# Minibinder variants against a VapC ribonuclease

The target is a VapC toxin family PIN domain ribonuclease from an Acidobacteriota bacterium.

Target sequence: MIVYLDSSSLLKLYLADEAGGDEVRQVLAMADTAATSSVAYTEARSTFARRRRERKLSHELFRIIRSEFDADWPHYFAVEPTAGLFNEAGELAEKYRLRALDAIHLASFVAVARAIGSPEVEFSSFDSRLNRAAASALRSIKRVRKLP

Starting binder sequence: SPVTEAIQRRVQLQVDGPNDFVAIIKDPDGNRLLRLQGPSKRRAIMMMRKIFKHLIDQNVPPEELEAHYAEMDALMAEILAA

Folding the sequences together gives this model.
Amino acid sequence: MIVYLDSSSLLKLYLADEAGGDEVRQVLAMADTAATSSVAYTEARSTFARRRRERKLSHELFRIIRSEFDADWPHYFAVEPTAGLFNEAGELAEKYRLRALDAIHLASFVAVARAIGSPEVEFSSFDSRLNRAAASALRSIKRVRKLP
Amino acid sequence: SPVTEAIQRRVQLQVDGPNDFVAIIKDPDGNRLLRLQGPSKRRAIMMMRKIFKHLIDQNVPPEELEAHYAEMDALMAEILAA
């Protein structure tokens, strides 16, 4: 089983003052591996910097979290967006009224679910609209086209 | 087998550097559907196997599954050893 983490779930592993980190760590402990989008790297780095600017992280804690995140990043599977994945993200954004990065995460999760089978991947997010969209998208998944 | 050969055309391991292993999935027309960067050869092969197995399950009658799984696992072992 693979867990797909959107940015909200990924960030809880590094921001100790946020509720939900233990839930994400439990899902990770049960999973064979974690996957996310390559855009999540920049999302996380941007969030750490913003929290530093807003003085919600001390300078020392900011450096520690950034260092830990960079050390962990190579151990995640990263879905790299293709032109086709961006097109599907656009369609999902219209259908489910999603923000651009949420739609990229949903499209990335759906791409993994189509590739390995939907029972083999779990979606992890703390965004209720995105969780509802992911559940709906899984019900709509068709089997991969037959081989030639 | 013909099924294995067809799946191999769709699911590829690409090595772009010493720590850059990419599983690529293609549609029948050769367009890239999914590109997954993984941290190690073993982890990338684990992902390839999951994709490969799913394609076998969708395209192979139940009575032939064990034979195709054995062929797949032999192939994964060859790729890991290479």

All structures here are modeled and all outcomes computed rather than measured, so read each effect on binding as a prediction.

## Step 1: R9I

Binder R9, in helix 1, has no lasting contact with the target. With isoleucine there, computed binding goes down. The model cannot place this variant reliably, and the contacts do not explain the loss. The starting design remains the parent sequence.

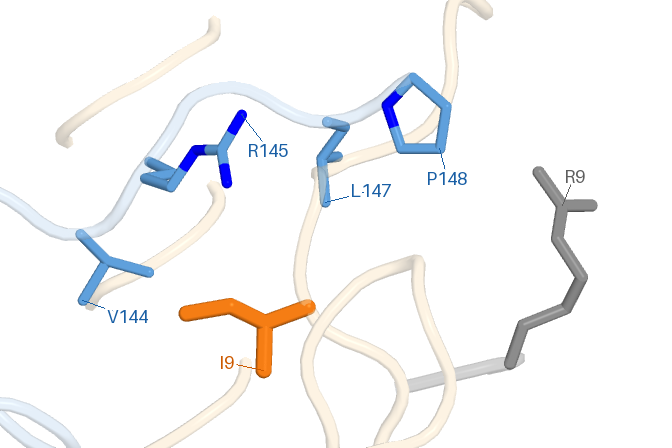
R9I overlaid on the parent's pose, with the old side chain gray, the new one orange, and target V144, R145, L147 and P148 blue. In every panel, a dashed line is a polar contact in that particular model; the text follows the consensus of the predictions, so the two can differ.

## Step 2: R35K

On strand 3, binder R35 meets target E80 through a backbone hydrogen bond, packing and a salt bridge. Predicted binding is essentially unchanged, and the swap is not kept. Lysine retains the backbone bond and packing but loses the salt bridge, suggesting that this charge pair contributes little.

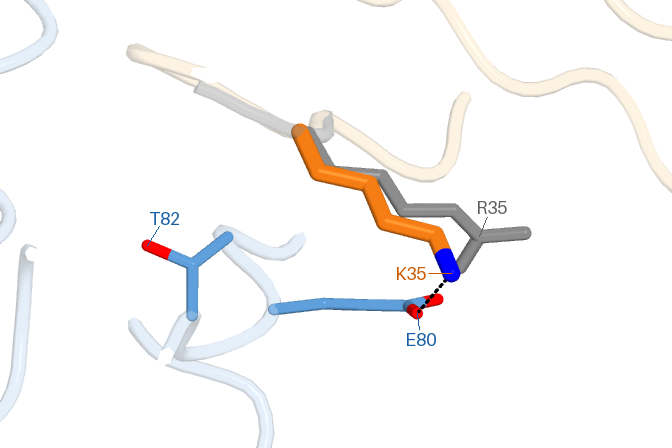
R35K beside target E80 and T82.

## Step 3: R35D

This swap reverses the charge of binder R35, the salt-bridge partner of target E80. Computed binding stays about level, so R35 remains. Aspartate keeps the backbone bond and packing, while binder P39 gains target F77 and binder A6 leaves target L147. Position 35 probably contributes mainly through strand pairing, which needs no particular charge.

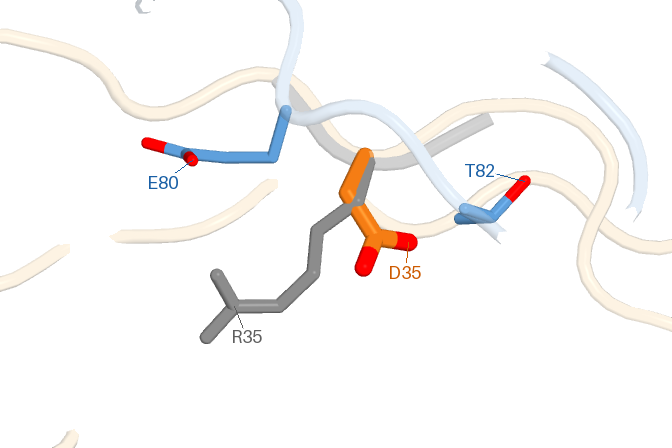
R35D with target E80 and T82.

## Step 4: H54W

Binder H54, in helix 2, hydrogen-bonds to the backbone of target R114 and lies against target A115, I116 and G117. The tryptophan variant is less likely to bind, by the model, and is dropped. No dependable bound arrangement emerges; the larger ring may not fit against the end of this target helix.

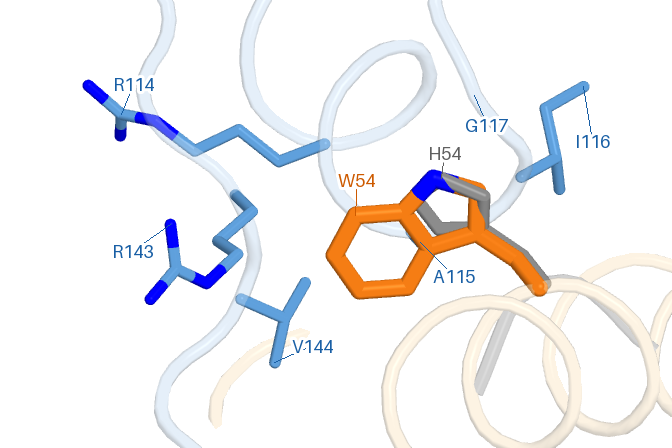
H54W overlaid on the parent's pose, near target R114, A115, I116 and G117.

## Step 5: H54R

Arginine now replaces binder H54 against target residues 114–117. Predicted binding is reduced, and histidine stays. Arginine preserves the bond to target R114 but no longer touches A115. Binder A6 and I7 also lose target L147, and binder K50 loses its salt bridge to target D32. Both replacements at 54 are larger than histidine, so a compact fit may matter.

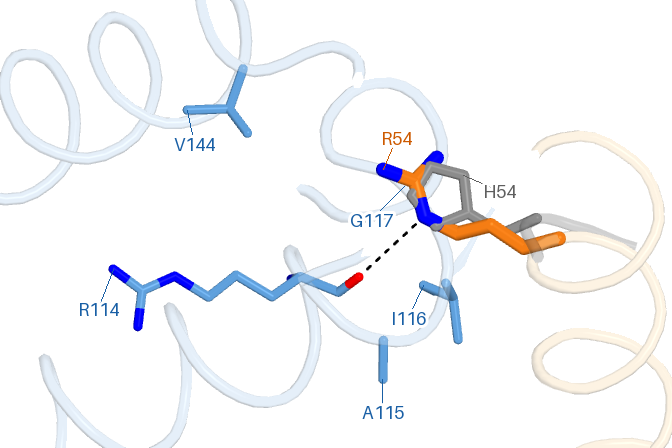
H54R near target R114, A115, I116 and G117.

## Step 6: Q37R

Binder Q37, on strand 3, pairs its backbone with that of target A78. The swap is predicted to boost binding and enters the parent sequence. R37 keeps the pairing and reaches target E80, while binder P39 and N59 pick up target F77 and K146, respectively. A long, positive side chain plausibly suits the nearby glutamate.

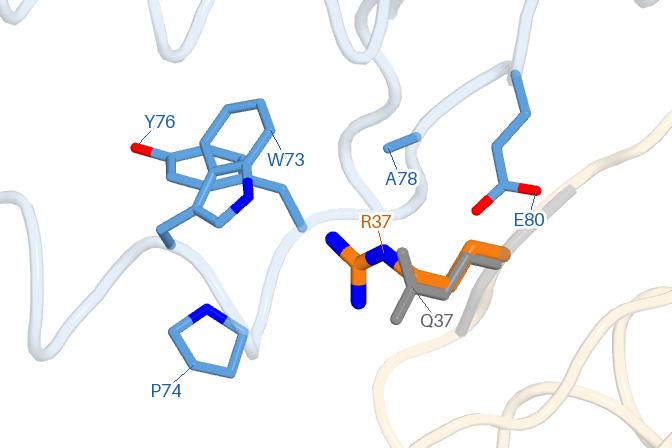
Q37R among target W73, P74, Y76, A78 and E80.

## Step 7: Q58W

In helix 2, binder Q58 rests against target R143. Tryptophan leaves predicted binding about the same and is not adopted. It touches target R145, L147 and P148, and binder L55 also reaches P148, while binder N59 loses target K146. These contacts lie at the target's chain end, where mobility may limit their value.

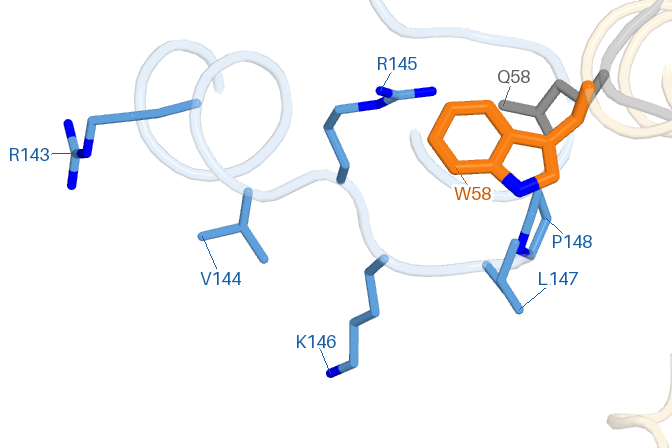
Q58W alongside target residues R143 through P148.

## Step 8: M47E

Binder M47, in helix 2, sits against target I2 and F77. Computed binding goes down sharply, and the parent sequence keeps methionine. The model finds no convincing placement for the variant. The likely cause is the cost of burying a charged carboxylate against two nonpolar side chains.

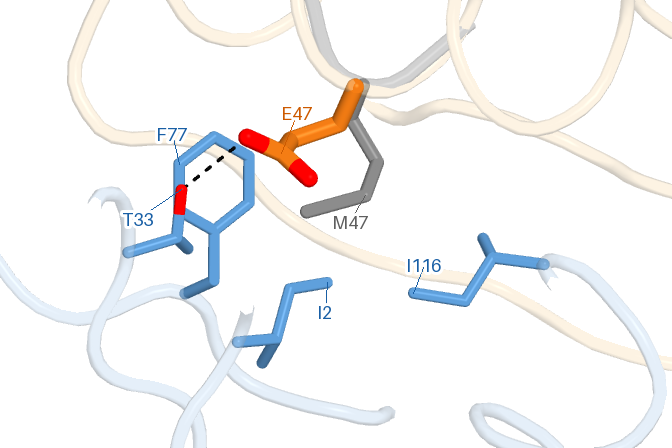
M47E with target I2, T33, F77 and I116.

## Step 9: P39D

Binder P39, in the loop after strand 3, touches target H75 and F77. Predicted binding is improved, and D39 is carried forward. It contacts target P74 and H75, forming a backbone hydrogen bond with the first and a hydrogen bond to the second. Unlike proline, aspartate has a backbone NH and a polar side chain, and both may help. Binder A44 also gains target F77, and binder K50 forms a salt bridge with target E120.

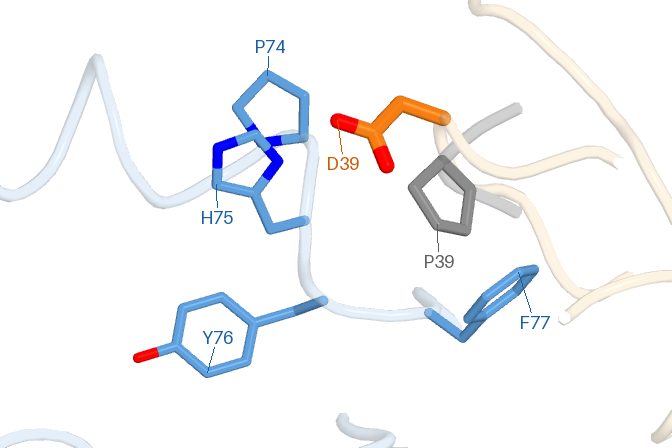
P39D beside target P74, H75, Y76 and F77.

## Step 10: G38V

At the end of strand 3, binder G38 only grazes target P74, Y76 and F77. With valine, computed binding goes up, giving a new parent sequence. V38 packs against target F77, while binder R43 gains a hydrogen bond to target T33 and binder H54 contacts target A115. Valine probably helps by covering the aromatic ring and favoring a strand conformation.

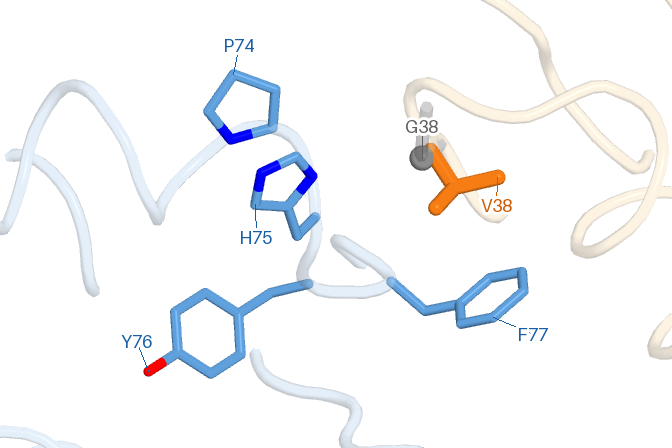
G38V facing target P74, H75, Y76 and F77.

## Step 11: R32D

Binder R32 lies in a loop and makes no consistent target contact. By the model, the aspartate variant is more likely to bind, so the swap is kept. The new residue merely brushes target T82, and binder I25 now meets target A115. These small changes do not clearly explain the gain; altered electrostatics or loop shape may contribute.

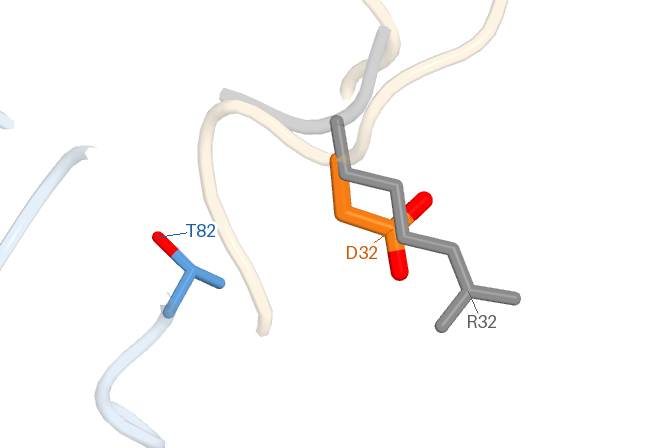
Binder swap R32D near target T82.

## Step 12: R43Q

Binder R43, in helix 2, hydrogen-bonds to target T33 and the backbone of target H75, and leans on target F77. Predicted binding is effectively unchanged, and R43 stays. Glutamine keeps only the F77 contact, which suggests that the hydrogen bonds add little net benefit.

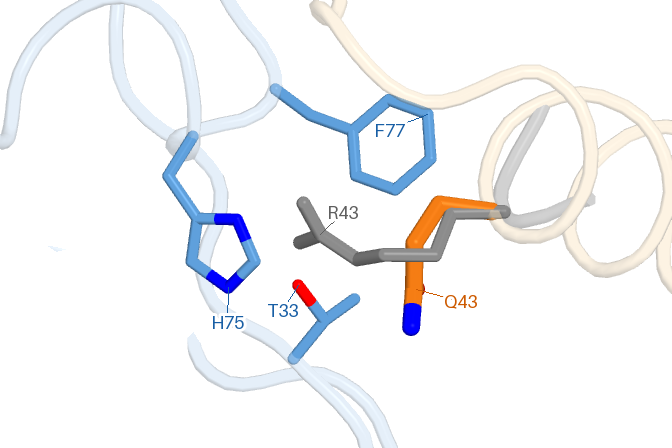
R43Q with target T33, H75 and F77.

## Step 13: V38I

This swap adds one carbon to binder V38, which lies against target F77. It is predicted to diminish binding, so valine is retained. Isoleucine still touches F77, but binder D39 loses its backbone bond to target P74, and binder K50 and I51 lose target I2 and A115, respectively. The extra bulk may nudge the binder out of position.

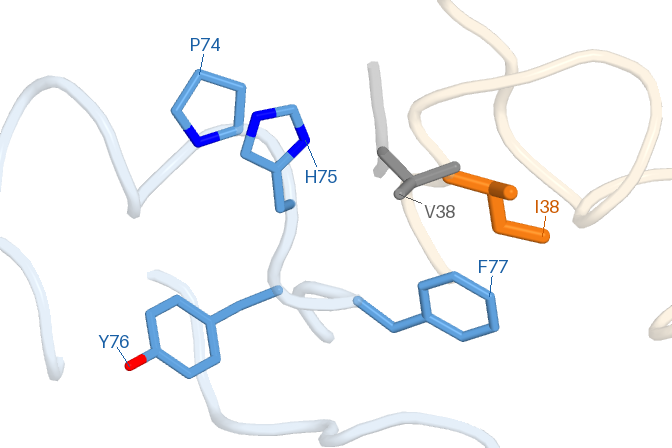
V38I next to target P74, H75, Y76 and F77.

## Step 14: R43L

Leucine replaces binder R43, which bonds to target T33 and H75 and touches target F77. Computed binding holds roughly steady, leaving the parent sequence as it is. L43 packs against target H75 and F77; binder V38 gains target H75, and binder L34 loses target V79. All three residues tried at 43 touch F77, which may be what counts here.

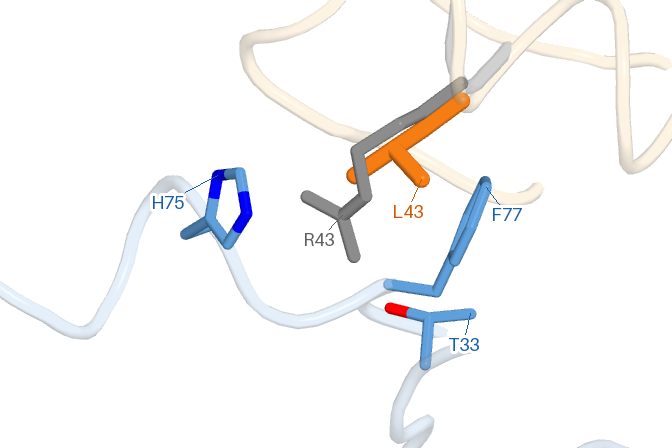
R43L near target T33, H75 and F77.

## Step 15: D39L

Binder D39 touches and hydrogen-bonds to both target P74 and H75. With leucine, predicted binding is reduced, and the swap is discarded. L39 keeps the backbone bond and packing with P74 but loses H75 entirely. Aspartate's advantage therefore seems to include its polar contact with the histidine.

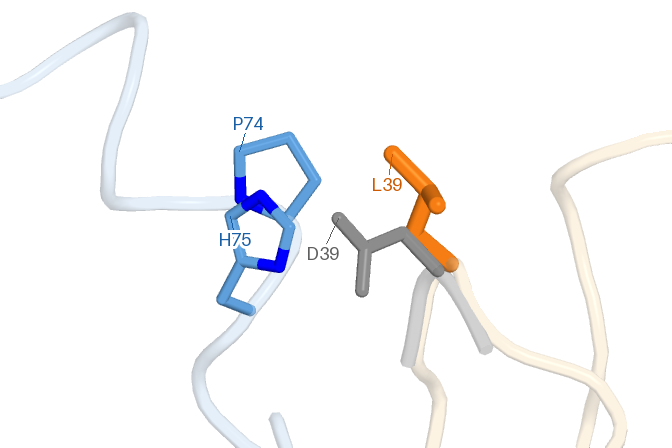
D39L beside target P74 and H75.

## Step 16: A67P

Binder A67, in helix 3, has no persistent target contact. The variant is about as likely to bind as its parent, by the model, and is not carried forward. P67 also stays off the target, though binder I7 gains target L147. Proline can disrupt helices, but any distortion here appears to spare the interface.

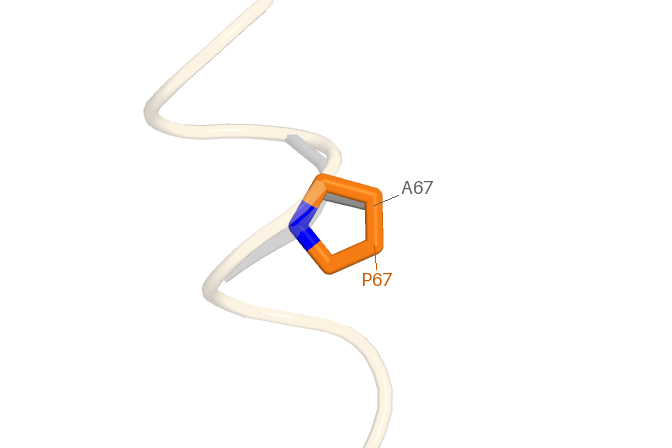
A67P, with no target residue near enough to draw.

## The resulting design

The best design comes from step 11 and carries R32D, Q37R, G38V and P39D. Its predicted binding is greatly improved over the start, and its interface is modeled with confidence.

Final binder sequence: SPVTEAIQRRVQLQVDGPNDFVAIIKDPDGNDLLRLRVDSKRRAIMMMRKIFKHLIDQNVPPEELEAHYAEMDALMAEILAA

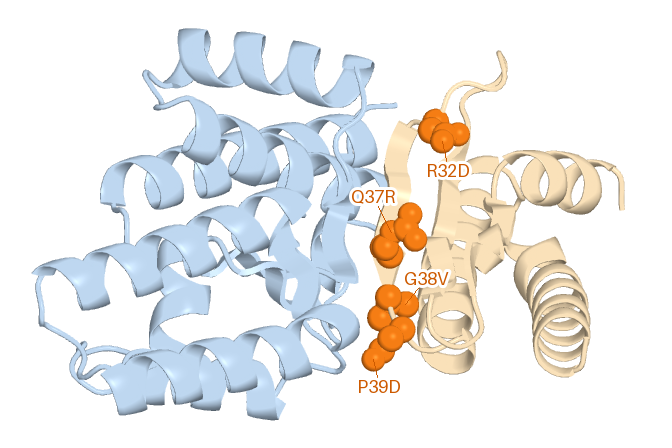
The final complex, with the target pale blue, the binder pale orange, and side chains that differ from the start as orange spheres.

## What this target wants from a binder

The predictions favor a binder strand and adjoining loop that pair with the target's backbone, joining binder positions 35, 37 and 39 to target E80, A78 and P74. Position 35 accepts either charge. Arginine is favored at 37, where it forms a salt bridge with target E80 in the final model, and aspartate at 39, where it bonds to target H75.

They also favor closely fitted nonpolar packing around target F77 and I2. Valine at binder position 38 does better than either glycine or isoleucine, methionine suits 47, and 43 tolerates varied side chains that reach target F77. Binder L34, L36 and I51 extend this surface over target V79, A111 and A115, although no swap tests them. Histidine is preferred at binder position 54, and aspartate beats arginine at binder position 32 for uncertain reasons.

The models argue against an acidic residue at binder position 47, larger side chains at 54, proline or leucine at 39, and isoleucine at 9. Extra packing on the target's C-terminal end brings no predicted gain.